Redesigning a Minibinder Against a Halomonas elongata Protein

The starting design was a helical minibinder of 75 residues, set against a carboxypeptidase regulatory-like domain-containing protein from Halomonas elongata. All structures and binding effects described here were computed, not measured.

Target sequence: MPRQVDFPEAEYAALEKTGNAALSGRLTLDTASGTVVGGGETISVAPVTTYSAEAAEQALAGRAVERADPRARAYTHTTRTDGNGYFMLRGLPSGNFYVSGSLVDPTSGQRRVIIHEVGLRDGQHREIQLNR

Starting design: SRTIEEIIELLRELLAEAKRQVEKGNDEKVEELFEEILSAKRELAEAAAGDEEAMRILQQFLHRFFEIMQEWASR

In silico complex, binder last:
Amino acid sequence: MPRQVDFPEAEYAALEKTGNAALSGRLTLDTASGTVVGGGETISVAPVTTYSAEAAEQALAGRAVERADPRARAYTHTTRTDGNGYFMLRGLPSGNFYVSGSLVDPTSGQRRVIIHEVGLRDGQHREIQLNR
Amino acid sequence: SRTIEEIIELLRELLAEAKRQVEKGNDEKVEELFEEILSAKRELAEAAAGDEEAMRILQQFLHRFFEIMQEWASR
């Protein structure tokens, strides 16, 4: 579905695009058959705003999310997990973030979206388990 | 046009009702409420430009909304 919202300039104007914080973790999915590792998957880290919250709602509902406005993408950090599901992102500003990834649940064949909300302080390195 | 205080009160009510409807499993009503919440949050963000306290409150509502969305998605 197309986004229905004007880009919220005031929210983004208050944010930094880069900083000194870092986030690392592992993408996994718990299934009835055990834990599945999300190797080679994209990880997205986006600041929490009314705009990104709309995208999060769409993704959690299982709906396709339209490509974000270029102005929002300028604040979004991406990387890929390695073969064992690990990822690392540096250069993050302080703030609150949606951290998202997806992987296929082999028991259903469905791609499952995993989103966590993570806070970062200046210079902090957080390590998370990005799983569900 | 609503004041910041009016929008805040509306958001409190919408979030409380959304949580109740998620618990009841009423998916159609939940989706309607989510759209209302998204609209009210955008309105608050515009009204709150340059207002540090109102922006802090907006972040609190975004956090509560995310918790409700996650509960809904887990059903």
């Amino acid at each position: 579905m197309p986004r229905q919202v004007d880009f919220p300039e005031a929210e983004y104007a208050a944010l930094e695009k880069t900083g000194n914080a870092a986030l690392s973790g592992r993408l996994t999915l718990d299934t009835a058959s055990g834990t599945v590792v999300g190797g080679g998957e994209t990880i997205s880290v986006a600041p929490v705003t009314t705009y990104s919250a709309e995208a999060a709602e769409q993704a959690l509902a299982g709906r396709a999310v339209e490509r974000a406005d270029p102005r929002a993408r300028a604040y979004t950090h991406t990387t890929r997990t390695d073969g064992n599901g690990y990822f690392m992102l540096r250069g993050l500003p302080s703030g609150n973030f949606y951290v998202s990834g997806s992987l296929v649940d082999p028991t259903s064949g469905q791609r499952r979206v995993i989103i966590h909300e993570v806070g970062l302080r200046d210079g902090q390195h957080r390590e998370i388990q990005l799983n569900r | 046009s609503r004041t910041i205080e009016e929008i805040i009160e509306l958001l409190r009510e919408l979030l409380a009702e959304a949580k109740r409807q998620v618990e009841k499993g009423n998916d159609e009503k939940v989706e309607e409420l989510f759209e209302e919440i998204l609209s009210a949050k955008r309105e608050l963000a515009e009204a709150a430009a340059g207002d540090e306290e109102a922006m802090r409150i907006l972040q609190q509502f975004l956090h509560r909304f995310f918790e409700i969305m996650q509960e809904w998605a887990s059903r």

The binder met the target with its second and third helices. On helix 2, F34 and L38 lay against target E57 and E54. On helix 3, L62 covered target V48, T49 and T50, F66 rested on strand residues around target Y98, and Q59, H63 and Q70 supplied hydrogen bonds. Each new design was made from, and compared with, the best so far, called the template.

1. The replacement F66->V altered the helix 3 residue that lay against target Y98, I115, H116 and E117. Engineered into the template, it was predicted to loosen binding greatly. No reliable bound arrangement emerged. Valine was probably too short to cover the surface spanned by the aromatic ring, and its beta branch suits helices poorly.

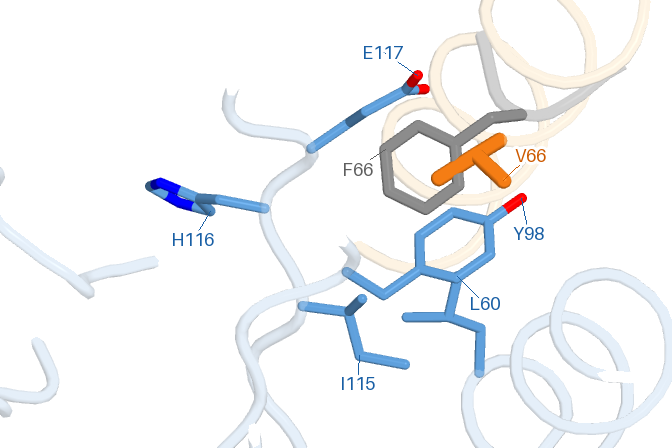
Binder F66->V beside target Y98, I115, H116 and E117, with the old side chain gray, the new one orange and target residues blue. Only one of the repeated predictions is pictured each time, with dashes for its possible hydrogen bonds; the description keeps to bonds found in a majority of the models.

2. L38->T on helix 2 was paired with M69->N on helix 3, where the old side chains touched target E54 and E57, respectively. The computed change in binding was a large decrease, and the binder could not be placed with confidence. Both replacements shortened a nonpolar side chain and made it polar, so either might have weakened packing against the target helix.

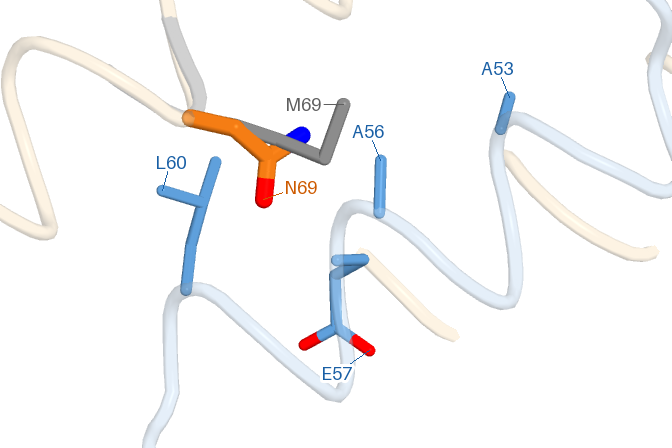
Binder M69->N, laid onto the earlier pose, near target A53, A56, E57 and L60.

3. E67->K reversed the charge of a helix 3 residue that had no steady contact with the target. In this binder, it was predicted to boost binding greatly, and the design became the template. K67 also lacked a steady partner, but binder F34 gained target Q58, A61 and R63, while A45 lost target E11 and Q70 lost target L60. Direct contact could not explain the gain; a positive charge may have suited this glutamate-rich face from a distance.

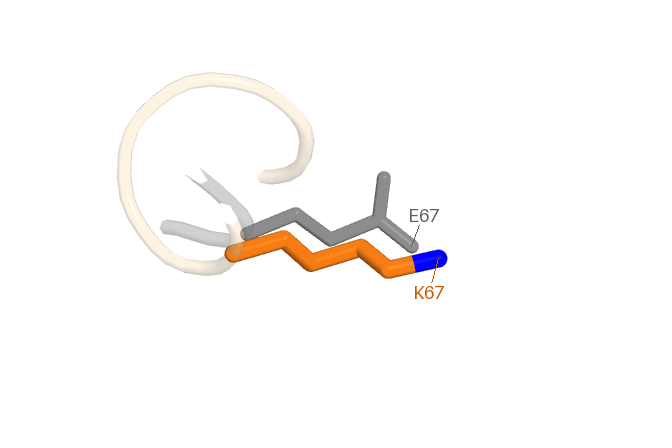
Binder E67->K, with no target residue close enough to be drawn.

4. K41->L and R42->P changed neighbors on helix 2. K41 had formed a salt bridge with target E57, and R42 another with target E54 while touching V5. The prediction classed this mutant as affinity-enhancing, and both replacements were carried forward. L41 now met target T50, P42 kept target V5, and binder L38, M55 and L58 gained contacts, although F34 lost its recent ones. Nonpolar packing may have outweighed the salt bridges and proline's usual cost in a helix, but neither replacement could be credited alone.

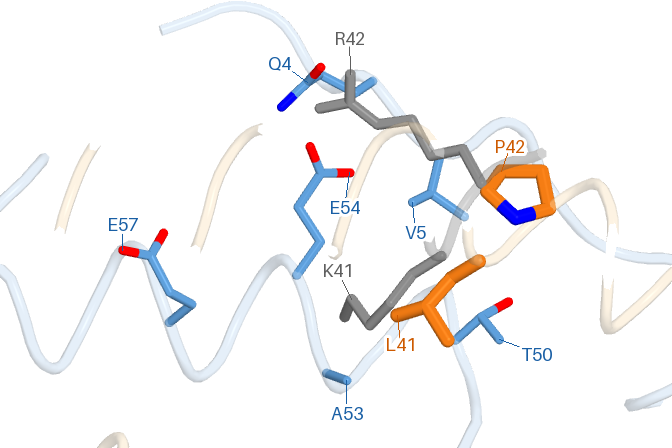
Binder K41->L and R42->P near target V5, T50, E54 and E57.

5. L62->Q put an amide where helix 3 covered target V48, T49 and T50. Introduced into the template, it was expected to loosen binding. Q62 still touched target V48 and hydrogen-bonded to the T49 backbone, but binder M55 lost target A10 and E11. The new bond apparently did not repay the cost of drawing a polar group out of water.

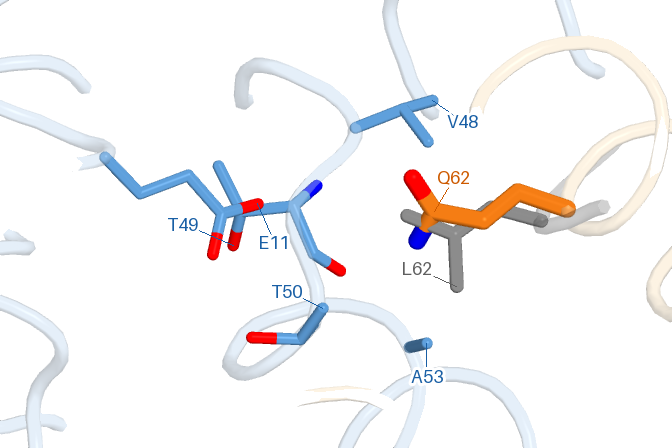
Binder L62->Q beside target V48, T49 and T50.

6. S39->W enlarged a helix 2 residue that only grazed target Q4, and L58->F a helix 3 residue lying against target E11 and T50. The modelled effect on binding was a decrease. W39 reached target Q4 and F58 kept both partners, yet binder M55 lost target A10 and E11, and Q59 lost its bond to the target V48 backbone. The added bulk may have displaced this end of helix 3.

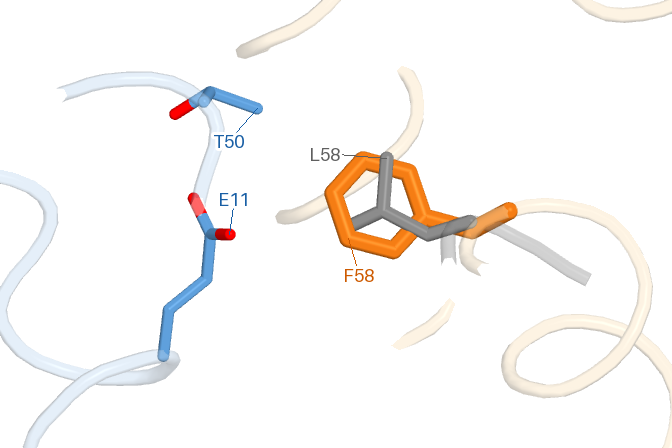
Binder L58->F beside target E11 and T50.

7. F66->Y and M69->I were made together on helix 3. F66 had touched target A56, Y98 and I115 through E117, and M69 had touched target A53, A56, E57 and L60. In this binder, the pair sharply reduced predicted binding. The pose shifted, neither new residue held a steady contact, and binder Q70 lost its bond to the target I115 backbone. The added hydroxyl, the beta branch, or both may have fitted poorly.

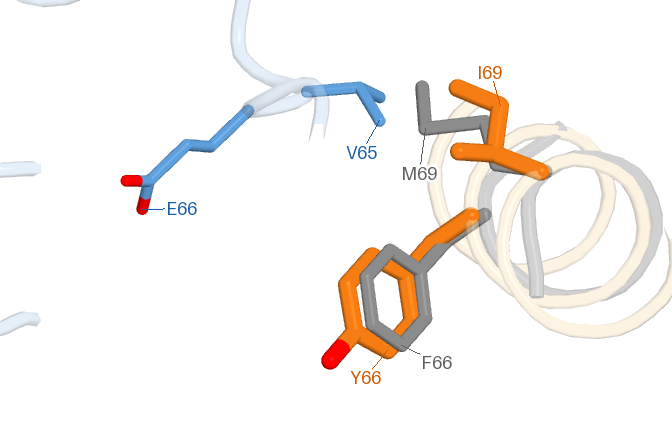
Binder F66->Y and M69->I near target V65 and E66, with the old binder laid onto the new pose.

8. F34->V removed a helix 2 ring from target E57, while H63->F replaced a helix 3 residue that both touched and hydrogen-bonded to target E117. The mutant was computed to be strongly affinity-reducing, with no dependable placement on the target. Phenylalanine cannot donate histidine's hydrogen bond and valine covers less surface than a ring, so either loss could have been responsible.

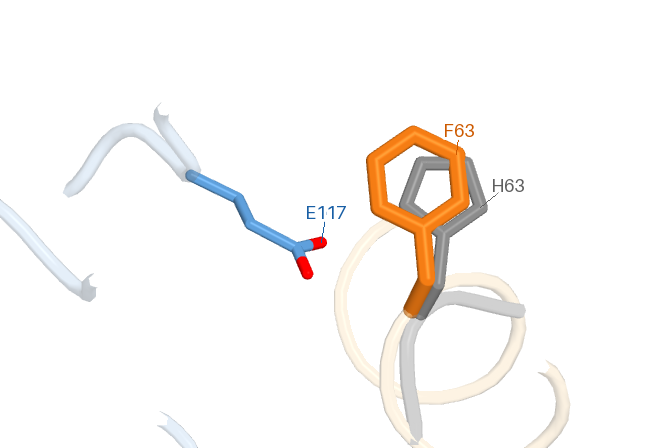
Binder H63->F, laid onto the earlier pose, beside target E117.

9. L41->A trimmed the helix 2 leucine that touched target T50. Built into the template, it was predicted to loosen binding severely, and no convincing complex was found. Since both lysine and leucine had supported a complex, the position probably needed more than a methyl group, whether to meet the target or to brace the binder.

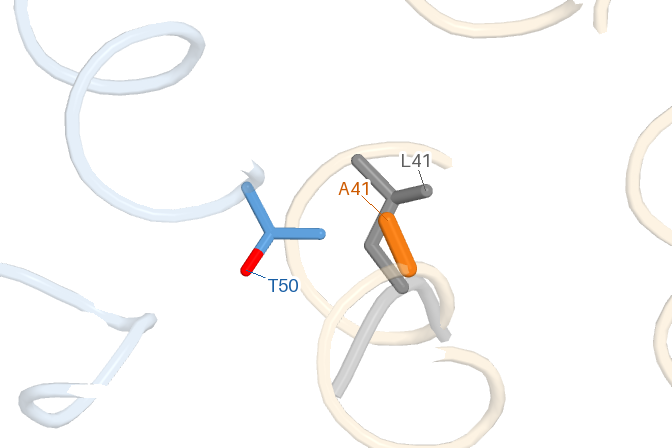
Binder L41->A, laid onto the earlier pose, beside target T50.

10. L58->I and L62->I exchanged two helix 3 leucines for their isomer. L58 had touched target E11 and T50, and L62 target V48, T49 and T50. The computed change in binding was a large decrease. I62 kept its partners, but I58 merely brushed target T50, and binder M69 lost target A53 and A56. With hydrophobicity nearly unchanged, side-chain shape or weaker helix formation was the likely cause.

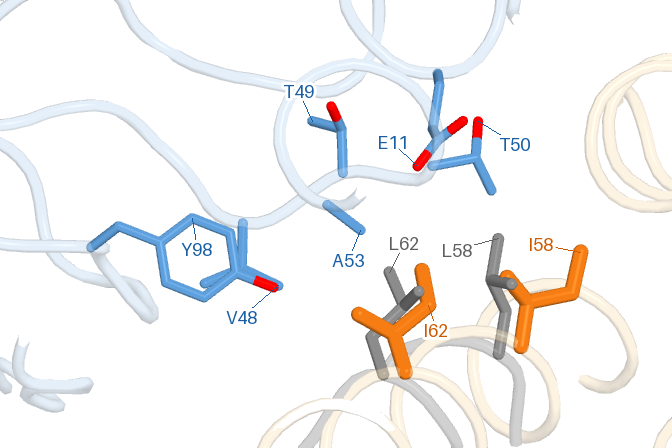
Binder L58->I and L62->I near target E11, V48, T49 and T50.

11. E35->R and P42->Q changed helix 2 residues that touched target M1 and V5, respectively. In this binder, they were predicted to boost binding, and the design became the template. The R35 backbone hydrogen-bonded to target Q4, and both Q42 and L38 lay against target V5, although binder L41 and L58 lost target T50. Relief of proline's strain, a more positive charge, or both could have helped.

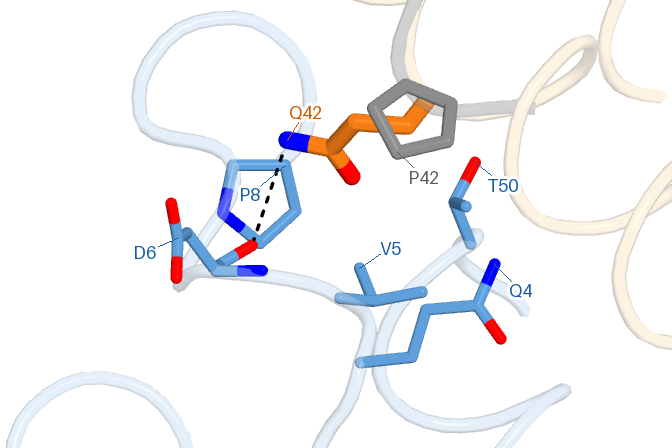
Binder P42->Q near target Q4, V5, D6 and P8.

12. L62->Q was tried in the new template, where the leucine touched target V48 and T49. The prediction classed the mutant as affinity-reducing. Q62 kept those contacts and hydrogen-bonded to target E11 and T50, but binder Q59 lost its bonds to target V48 and N96. Once again, hydrogen bonds seemed a poor exchange for leucine's nonpolar fit.

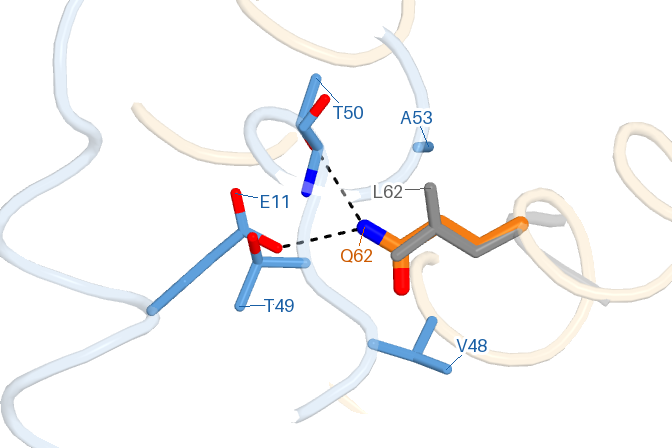
Binder L62->Q among target E11, V48, T49 and T50.

13. A45->H enlarged a helix 2 residue next to target E11, and M69->Y put a ring where helix 3 met target A53, A56, E57 and L60. Engineered into the template, they were expected to loosen binding greatly. No trustworthy pose remained. Crowding was plausible at either site, since a rigid ring needs room that alanine and flexible methionine do not.

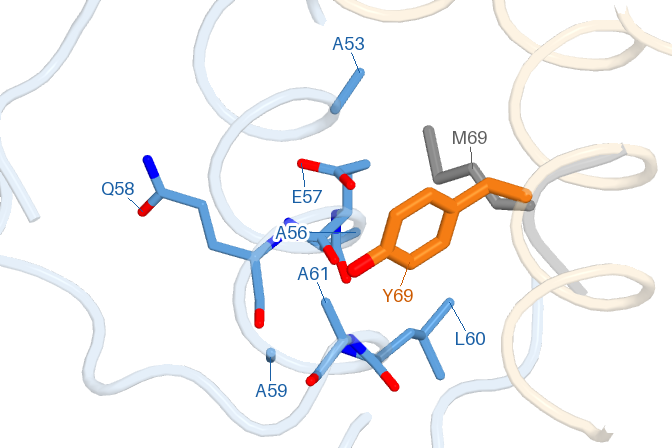
Binder M69->Y, laid onto the earlier pose, against target A53, A56, E57 and L60.

14. T3->S changed a binder loop residue with no steady target contact, and Q42->R restored arginine beside target V5. The computed binding showed essentially no change, so the template stood. S3 found no steady partner, and R42 kept target V5. Proline, glutamine and arginine had all made that contact, suggesting a tolerant site.

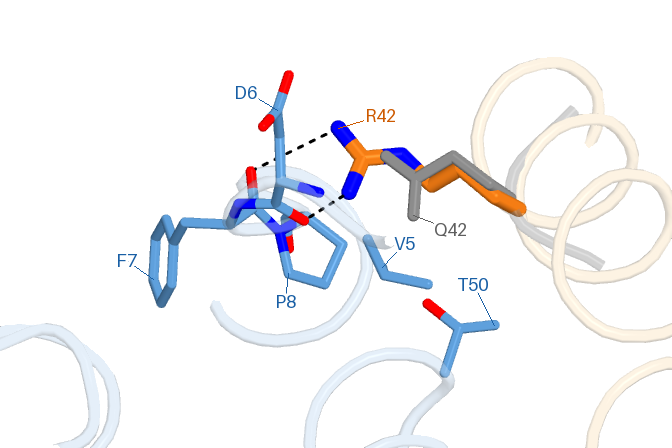
Binder Q42->R near target V5, D6, F7 and P8.

15. A45->R lengthened the helix 2 residue beside target E11, while F66->L removed the helix 3 ring from target Y98 and I115 through E117. In this binder, the pair reduced predicted binding. R45 added target P8 and T50, hydrogen-bonding to the latter, but L66 reached only target Y98 and E117, and binder M55 and L58 lost target E11. Thinner coverage of the strands or crowding by arginine may have been to blame.

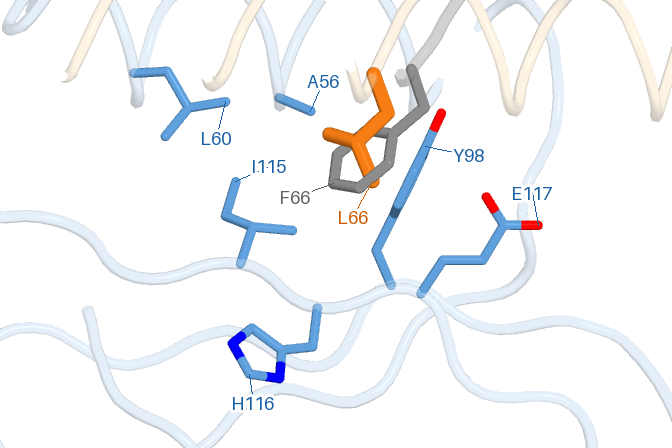
Binder F66->L beside target Y98, I115, H116 and E117.

16. R35->S shortened the helix 2 residue whose backbone bonded to target Q4. The mutant was predicted to be about affinity-neutral and was not carried forward. S35 kept that bond and added another to target Q4, while binder E31 formed a salt bridge with target R63. Arginine itself thus appeared dispensable here.

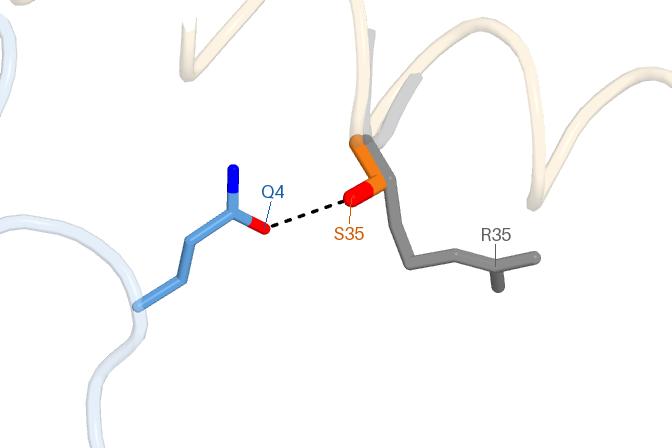
Binder R35->S beside target Q4.

The best overall was design 11, which carried E35->R, K41->L, R42->Q and E67->K relative to the start. It was predicted to bind far better than the starting design, through a confidently modelled interface.

Final design: SRTIEEIIELLRELLAEAKRQVEKGNDEKVEELFREILSALQELAEAAAGDEEAMRILQQFLHRFFKIMQEWASR

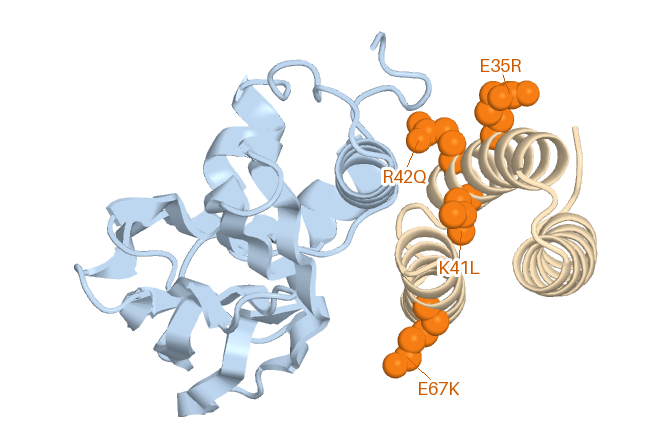
The final complex, with the target pale blue, the binder pale orange and side chains that differ from the start as orange spheres.

Against this target, the predictions favored a closely fitted, nonpolar face on binder helix 3: phenylalanine at 66 over the target strands, flexible methionine at 69 against the target helix, and leucines at 58 and 62 near target E11, V48 and T49. Single replacements supported F66 and L62, whereas the evidence for L58 and M69 came only from pairs. Around this core, binder Q59, H63 and Q70 hydrogen-bonded to target V48 and N96, E117, and I115, respectively.

On binder helix 2, the predictions favored leucine over alanine at 41 and, less certainly, large nonpolar residues at 34 and 38 and a small one at 45. Positions 35 and 42 accepted different polar side chains. Outside the direct contacts, lysine was strongly favored over glutamate at binder position 67. The changes to avoid were shrinking the core side chains, making them polar or beta-branched, and adding bulk that gained local contacts while neighbors lost theirs.